The target was a cupin domain-containing protein from a Chloroflexota bacterium.

Target sequence: MEIRRFGPGQRRPDRGSGATGVESALLHAGTTAHITEITLSERAALGPLRSPNDALLIVIEGGGWLALADERQRVASGEAIALPAAVERLLATDGVPLRAILVEFSSPRVLE

Starting minibinder sequence: NFSSEAMLAIIRDYQKYLQIYIDDPELQNEDGRSRLRTYHSNLRRMLAYQGVTPEIARKMRDLMKRIEEALAAN

Computed backbone of the complex, before any changes:
Amino acid sequence: MEIRRFGPGQRRPDRGSGATGVESALLHAGTTAHITEITLSERAALGPLRSPNDALLIVIEGGGWLALADERQRVASGEAIALPAAVERLLATDGVPLRAILVEFSSPRVLE
Amino acid sequence: NFSSEAMLAIIRDYQKYLQIYIDDPELQNEDGRSRLRTYHSNLRRMLAYQGVTPEIARKMRDLMKRIEEALAAN
């Protein structure tokens, strides 16, 4: 049995995002999924960026804005948003911090 | 299949992170290495995608090699 702690004290600045006010903590790194806790401070942005993998963004506290390609929607705790592979995404806050779990699926893309 | 534009954008994002990782000892930890391993795995999978041109494949392989070198240094 493997237990992984997360939350306050386990998060580290996500300096690789190129943005201030973004922290993350690794929850799981496996062959089928990569799972992280992500926090944005009150006025922060994560992205724009693309991933070759489908993902699910699960907002557990606070809220903000999510842009997928040319669509922009508010997002808040209690919501889960599908993030399609290869579609540019931008997550931002504008006065309220956001805490979320990002599940990135590592499905092989086989020729169809 | 991904467009060439989407593939190149992903490559650029990974190159940007790799350079930040190389330049910042505070990222050279378990989380940073895990992120680089994920990028390497994603590049390997993308090499099998339809529409990958020889130029894009070379960029992916060169980047995979740079990631391997960075991980070996830590």

All structures and binding effects described here were computed rather than measured.

## Variant 1: F2L+L27R

Predicted affinity declined with F2L+L27R relative to the starting design, which served as the first baseline. In the binder's loops, Phe2 had rested against target Pro52, Ala85 and Ala86, and Leu27 against target Arg15. The variant could not be placed reliably on the target. Leucine may have covered the nonpolar patch less fully, or the new arginine may have repelled Arg15. Neither replacement was kept.

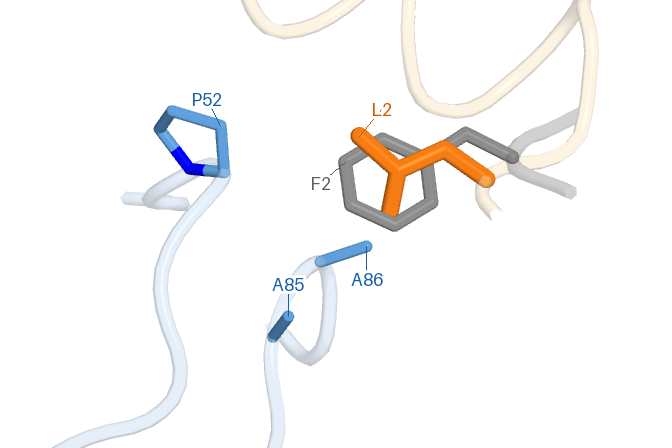
F2L is shown near target Pro52, Ala85 and Ala86, with the old side chain gray, the new one orange and target residues blue. Here and below, any dashes link polar atoms that lie close in one sampled model; the discussion ignores those that don't recur across predictions.

## Variant 2: I10Y+D24Q

Modelled with the target, I10Y+D24Q appeared to be a weaker binder than the baseline and was set aside. Binder Ile10, in helix 1, had lain against target Arg50 and Pro52, while the binder's loop residue Asp24 formed a salt bridge with target Arg15. No dependable binding arrangement emerged. Crowding by the larger tyrosine was one possible cause, but the replacements were not tested separately.

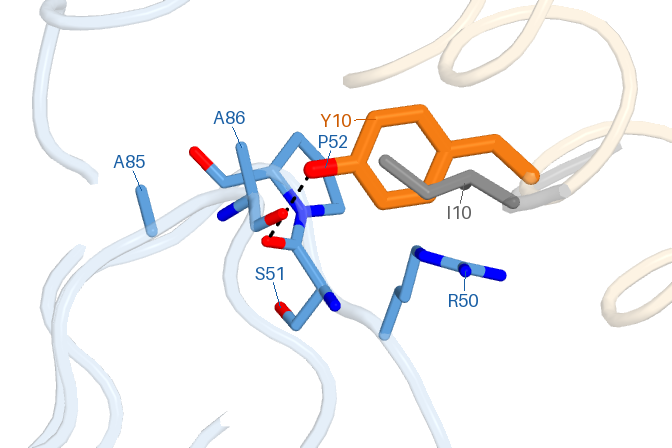
I10Y is shown with target Arg50, Ser51, Pro52, Ala85 and Ala86.

## Variant 3: Y14W+R45S

Next to the baseline, Y14W+R45S was predicted to bind worse, and it was dropped. Binder Tyr14, in helix 1, had only grazed target Pro52, and binder Arg45, in helix 2, had hydrogen-bonded to target Asn53. The variant's position was too uncertain to assign contacts. The added bulk of tryptophan or the short reach of serine could have contributed.

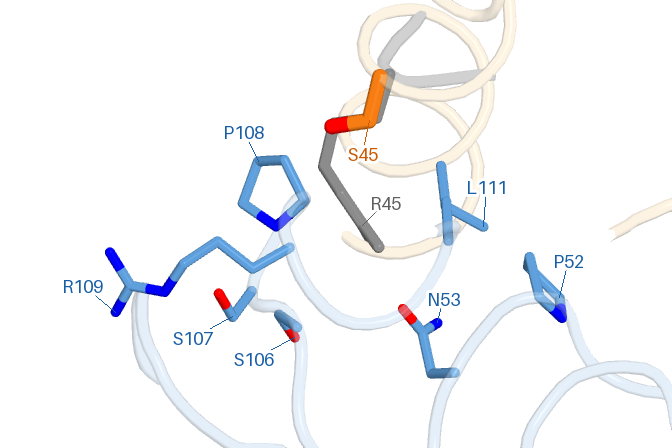
R45S is shown with nearby target residues, including Asn53, Ser106 and Pro108.

## Variant 4: R45V

The R45V variant was expected to bind about as tightly as the baseline, which was retained. Binder position 45 exchanged its hydrogen bond to target Asn53 for nonpolar contact with target Pro108. Either the bond mattered little or the new packing compensated for it, so its loss alone seemed unlikely to explain the preceding decline.

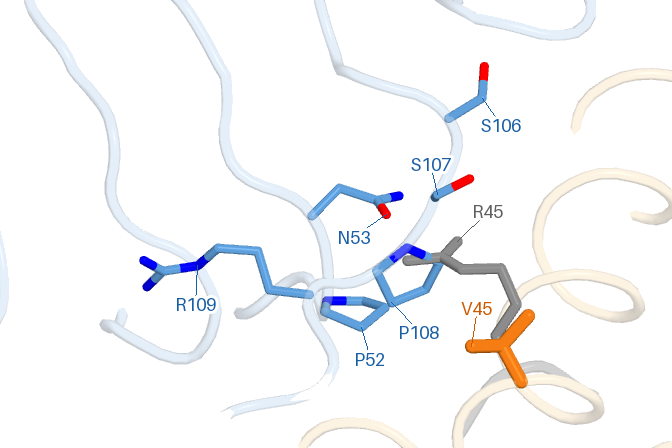
R45V is shown among target residues including Asn53, Ser106 and Pro108.

## Variant 5: E26Y+N42F

Computed affinity fell below the baseline with E26Y+N42F, and the pair was discarded. The binder's loop residue Glu26 had formed a salt bridge with target Arg15. In helix 2, binder Asn42 had sat against target Pro52 and hydrogen-bonded to target Asn53. The variant lacked a reliable placement. Phenylalanine cannot make that hydrogen bond and may have been too large for the site.

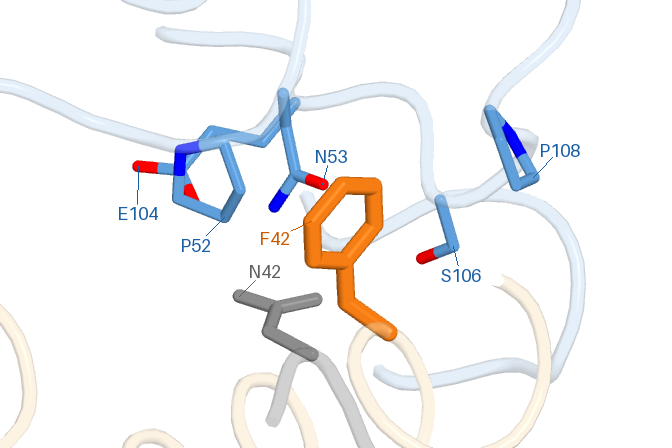
N42F is shown with target Pro52, Asn53, Glu104, Ser106 and Pro108.

## Variant 6: F2Y

In the modelled complex, F2Y seemed no different in binding strength and was not adopted. Binder Tyr2 stayed against target Pro52 and Ala86, lost Ala85 and hydrogen-bonded to the Pro52 backbone. Elsewhere, binder Asp13 and Lys16 gained contact with target Ser17. The patch apparently accepted either aromatic ring, with no net benefit from the hydroxyl.

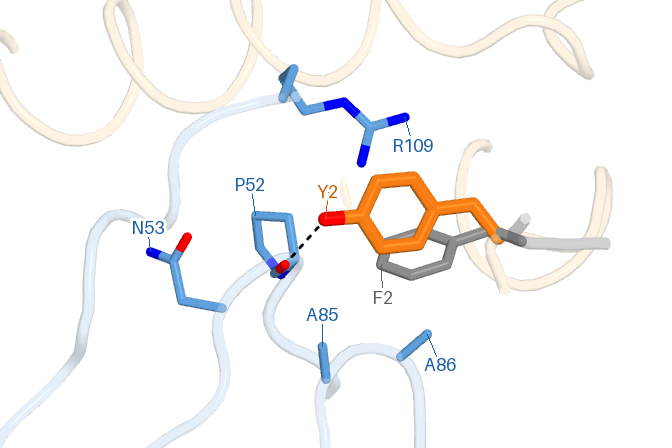
F2Y is shown beside target residues including Pro52, Ala85 and Ala86.

## Variant 7: E26D

Compared with the baseline, E26D was predicted to bind equally well, and it was not kept. The shorter binder Asp26 retained the negative charge but no longer held target Arg15, and binder Tyr49 lost contact with target Arg109. Both interactions therefore appeared dispensable, the salt bridge perhaps because binder Asp24 already paired with the same arginine.

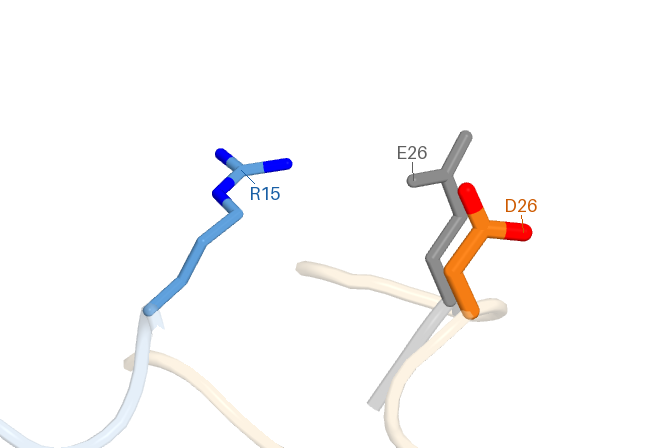
E26D is shown with target Arg15.

## Variant 8: E26Y+Q50I

The E26Y+Q50I variant was computed to bind about as tightly as the baseline, which stayed in place. Binder Tyr26 lay against target Arg15 instead of forming a salt bridge. In another binder loop, Ile50 brushed target Glu112, where Gln50 had made no lasting contact. Tolerance of Tyr26 here pointed to N42F as the likelier cause of the decline in variant 5.

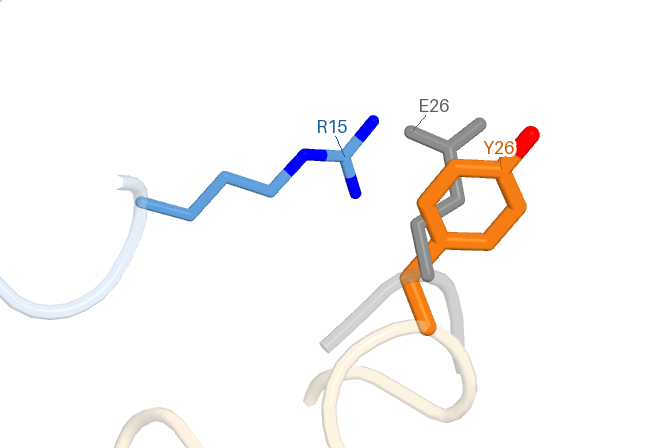
E26Y is shown beside target Arg15.

## Variant 9: N29H

Predicted affinity improved with N29H, which became the new baseline. The binder's loop residue Asn29 had no persistent target partner, and histidine only just reached target Arg12. Elsewhere, binder Asp13 gained packing and a hydrogen bond with target Ser17, binder Ile20 met target Arg15, and binder Tyr49 left target Arg109. The benefit may have been indirect, since the histidine's own contact hardly explained it.

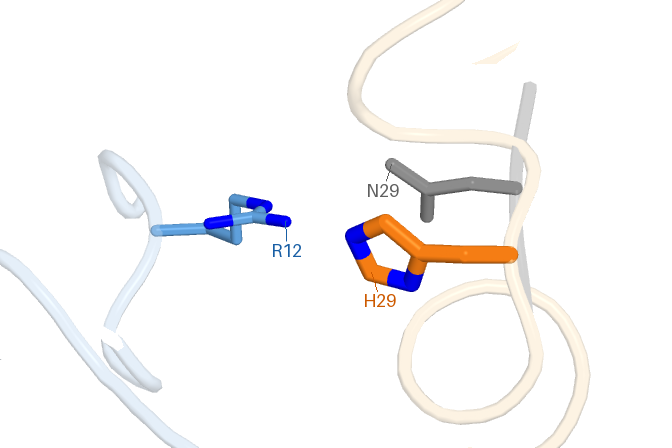
N29H is shown with target Arg12.

## Variant 10: T38F

Modelled with the target, T38F appeared to be a stronger binder than the baseline. In helix 2, binder Thr38 had scarcely reached target His34, whereas phenylalanine settled against both His34 and Glu104 of the target. The larger ring probably covered surface that threonine had left open. T38F was carried forward with N29H.

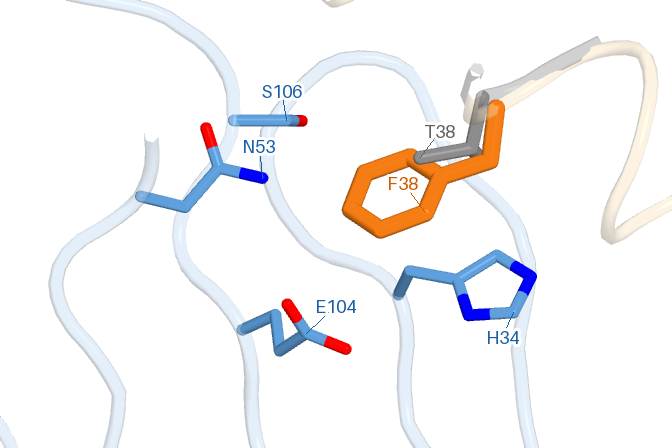
T38F is shown with target His34, Asn53, Glu104 and Ser106.

## Variant 11: F2I+F38T

Against the updated baseline, F2I+F38T was predicted to bind worse and was rejected. Binder Ile2 kept contact with target Pro52 and Ala86 but lost Ala85, while restoring binder Thr38 left only a glancing contact with target His34. Binder Arg45 gained contact with target Ser106. Removing the beneficial Phe38 ring could have explained the decline, so the effect of F2I remained unresolved.

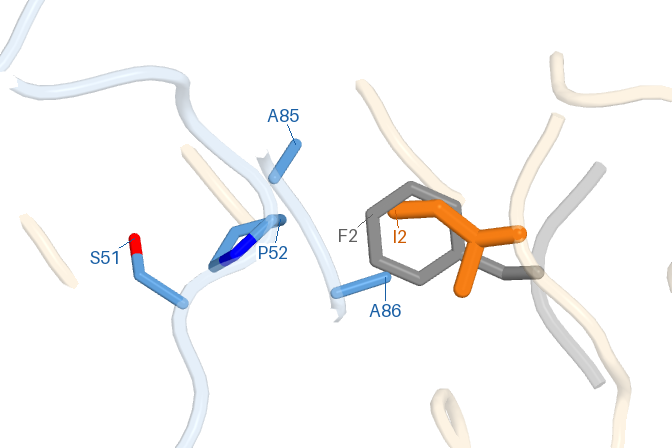
F2I is shown with target Ser51, Pro52, Ala85 and Ala86.

## Variant 12: D24L+S34D

The D24L+S34D variant was expected to bind about as tightly as the baseline and was not retained. Binder Leu24 replaced the salt bridge to target Arg15 with packing. In helix 2, binder Asp34 preserved serine's hydrogen bond to target His34 and added contact with target Leu26. Binder Asp13 also reached target Leu49 and the Arg50 backbone, and binder Arg45 met target Ser106. These gains may have been minor, or offset by the lost charge pair.

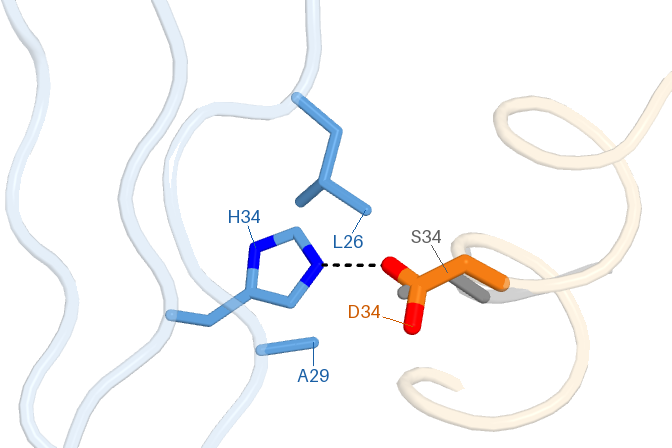
S34D is shown with target Leu26, Ala29 and His34.

## Variant 13: I10P+R35L

Computed affinity dropped far below the baseline with I10P+R35L, and neither replacement was kept. Binder Ile10 had fitted against target Arg50, Ser51 and Pro52, while binder Arg35, in helix 2, formed a salt bridge with target Asp14. No trustworthy arrangement of the complex was obtained. Proline lacks a backbone amide hydrogen and may have disrupted helix 1, while leucine could not preserve the charge pair. Their separate effects were unknown.

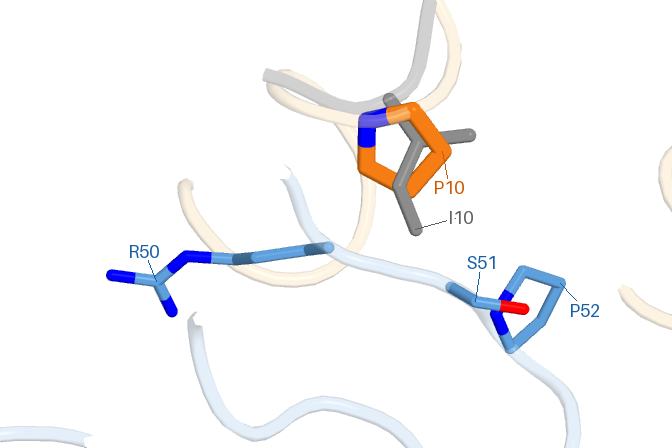
I10P is shown with target Arg50, Ser51 and Pro52.

## Variant 14: D31N

In the modelled complex, D31N seemed to bind no differently, and the baseline stood. Binder Asp31, in helix 2, had formed a salt bridge with target Arg4 and met target Leu26 through packing and a backbone hydrogen bond. Asparagine merely skimmed target Gln10, Arg12 and Ser24 through Leu26, while binder Tyr17 regained contact with target Gly16. The contacts did not explain why these losses cost so little.

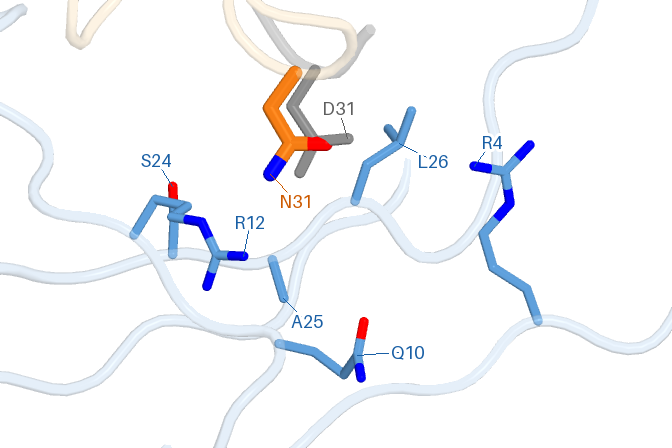
D31N is shown with target Arg4, Gln10, Arg12, Ser24, Ala25 and Leu26.

## Variant 15: L27T+S34A

Next to the baseline, L27T+S34A was predicted to bind better, and both replacements were carried forward. Binder Leu27 had been in marginal contact with target Pro13 and Arg15, and threonine grazed only Arg15. Binder Ala34 gave up the hydrogen bond to target His34 and lightly touched target Leu26, Ala29 and His34. Binder Tyr17 gained contact with Arg15. Alanine may have stabilized helix 2, or threonine may have suited an exposed loop, but neither effect was isolated.

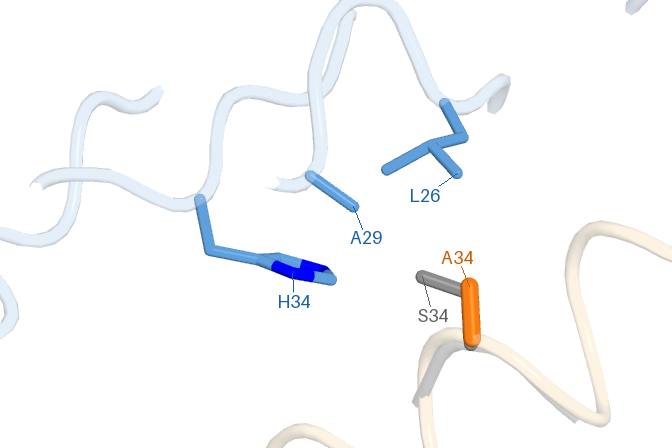
S34A is shown beside target Leu26, Ala29 and His34.

## Variant 16: N42K

The N42K variant was computed to bind far less tightly than the baseline and was discarded. Binder Asn42 had contacted target Pro52 and hydrogen-bonded to target Asn53, but with lysine the binder could not be positioned with confidence. Together with the variant containing N42F, this suggested a closely fitted site that suited a compact amide over a long or bulky side chain.

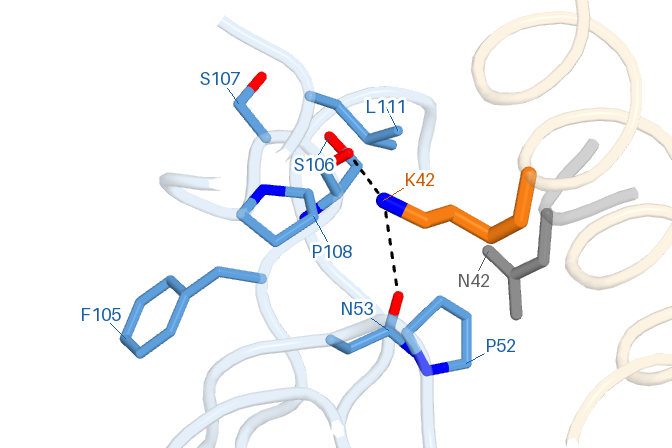
N42K is shown among target residues including Pro52, Asn53, Phe105 and Ser106.

## Variant 17: S4D

Predicted affinity showed no departure from the baseline with S4D, which was not adopted. Neither serine nor aspartate at this position, near the start of binder helix 1, made sustained contact with the target. The added charge presumably lay too far from the interface to matter.

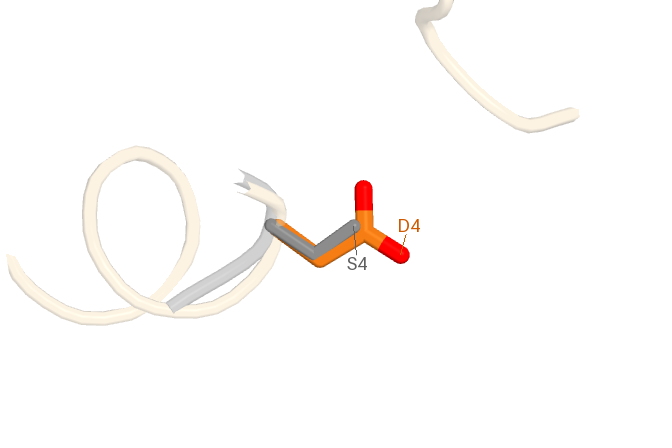
S4D is shown with no target residue close enough to be drawn.

## Variant 18: D13H+V52P

Modelled with the target, D13H+V52P appeared to be a stronger binder than the baseline and was kept. In helix 1, binder His13 lost aspartate's hydrogen bond to target Ser17 but lay against both Ser17 and target Leu49. Binder Glu5 gained a salt bridge with target Arg50, binder Ala9 met the same arginine, and binder Tyr14 settled against target Pro52. Binder Tyr17 lost its contact with target Arg15, and binder Arg45 its hydrogen bond to target Asn53.

The binder's own loop position 52 had no stable target contact as valine or proline. Histidine may have seated helix 1 better, although loop stiffening by proline could also have contributed.

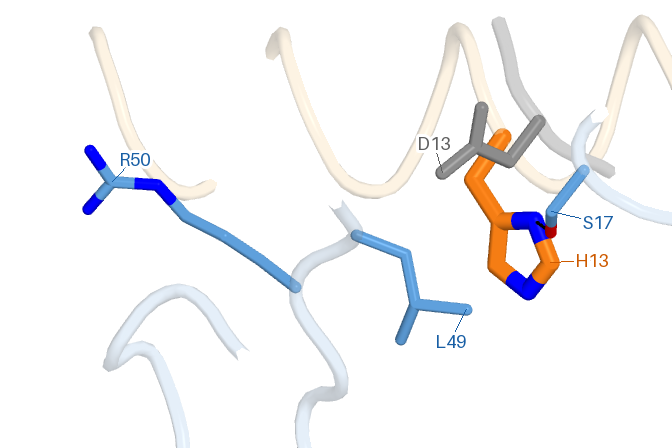
D13H is shown with target Ser17, Leu49 and Arg50.

## Best design and target preferences

The best design carried D13H+L27T+N29H+S34A+T38F+V52P. It was predicted to bind far better than the starting design, and its interface was modelled with confidence.

Final sequence: NFSSEAMLAIIRHYQKYLQIYIDDPETQHEDGRARLRFYHSNLRRMLAYQGPTPEIARKMRDLMKRIEEALAAN

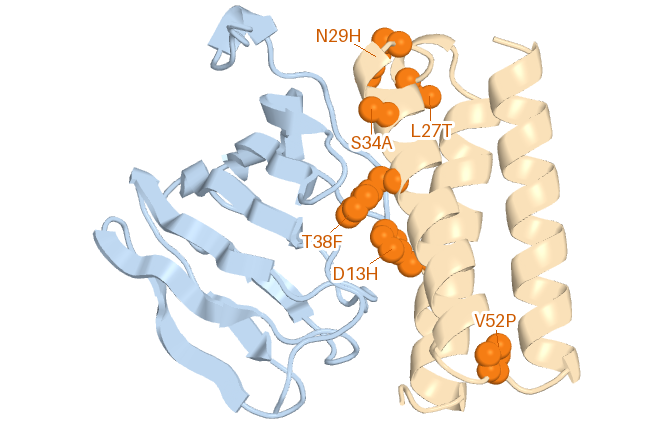
The whole final complex is shown with the target pale blue, the binder pale orange and side chains that differ from the start as orange spheres.

The predictions favored a binder that surrounded target Pro52 with Phe2, Ile10, Tyr14, Asn42 and Met46. Either phenylalanine or tyrosine served at binder position 2, while position 42 appeared to need a compact amide that could hydrogen-bond to target Asn53. An aromatic ring at binder position 38, against target His34, Asn53 and Glu104, helped on its own, as did histidine at binder position 29. The binder's His13 with Pro52, and Thr27 with Ala34, were favored only as pairs.

Salt bridges joined binder Glu5, Asp24 and Arg35 to target Arg50, Arg15 and Asp14, respectively, although variants lacking the charge at binder position 24, 26, 31 or 45 could match their baseline in predicted affinity. The predictions argued most clearly against lysine at binder position 42 and, from paired replacements, against phenylalanine there, proline or tyrosine at position 10, and leucine at position 35. Overall, they favored intact helices and close packing around target Pro52 and His34 over simply adding polar contacts.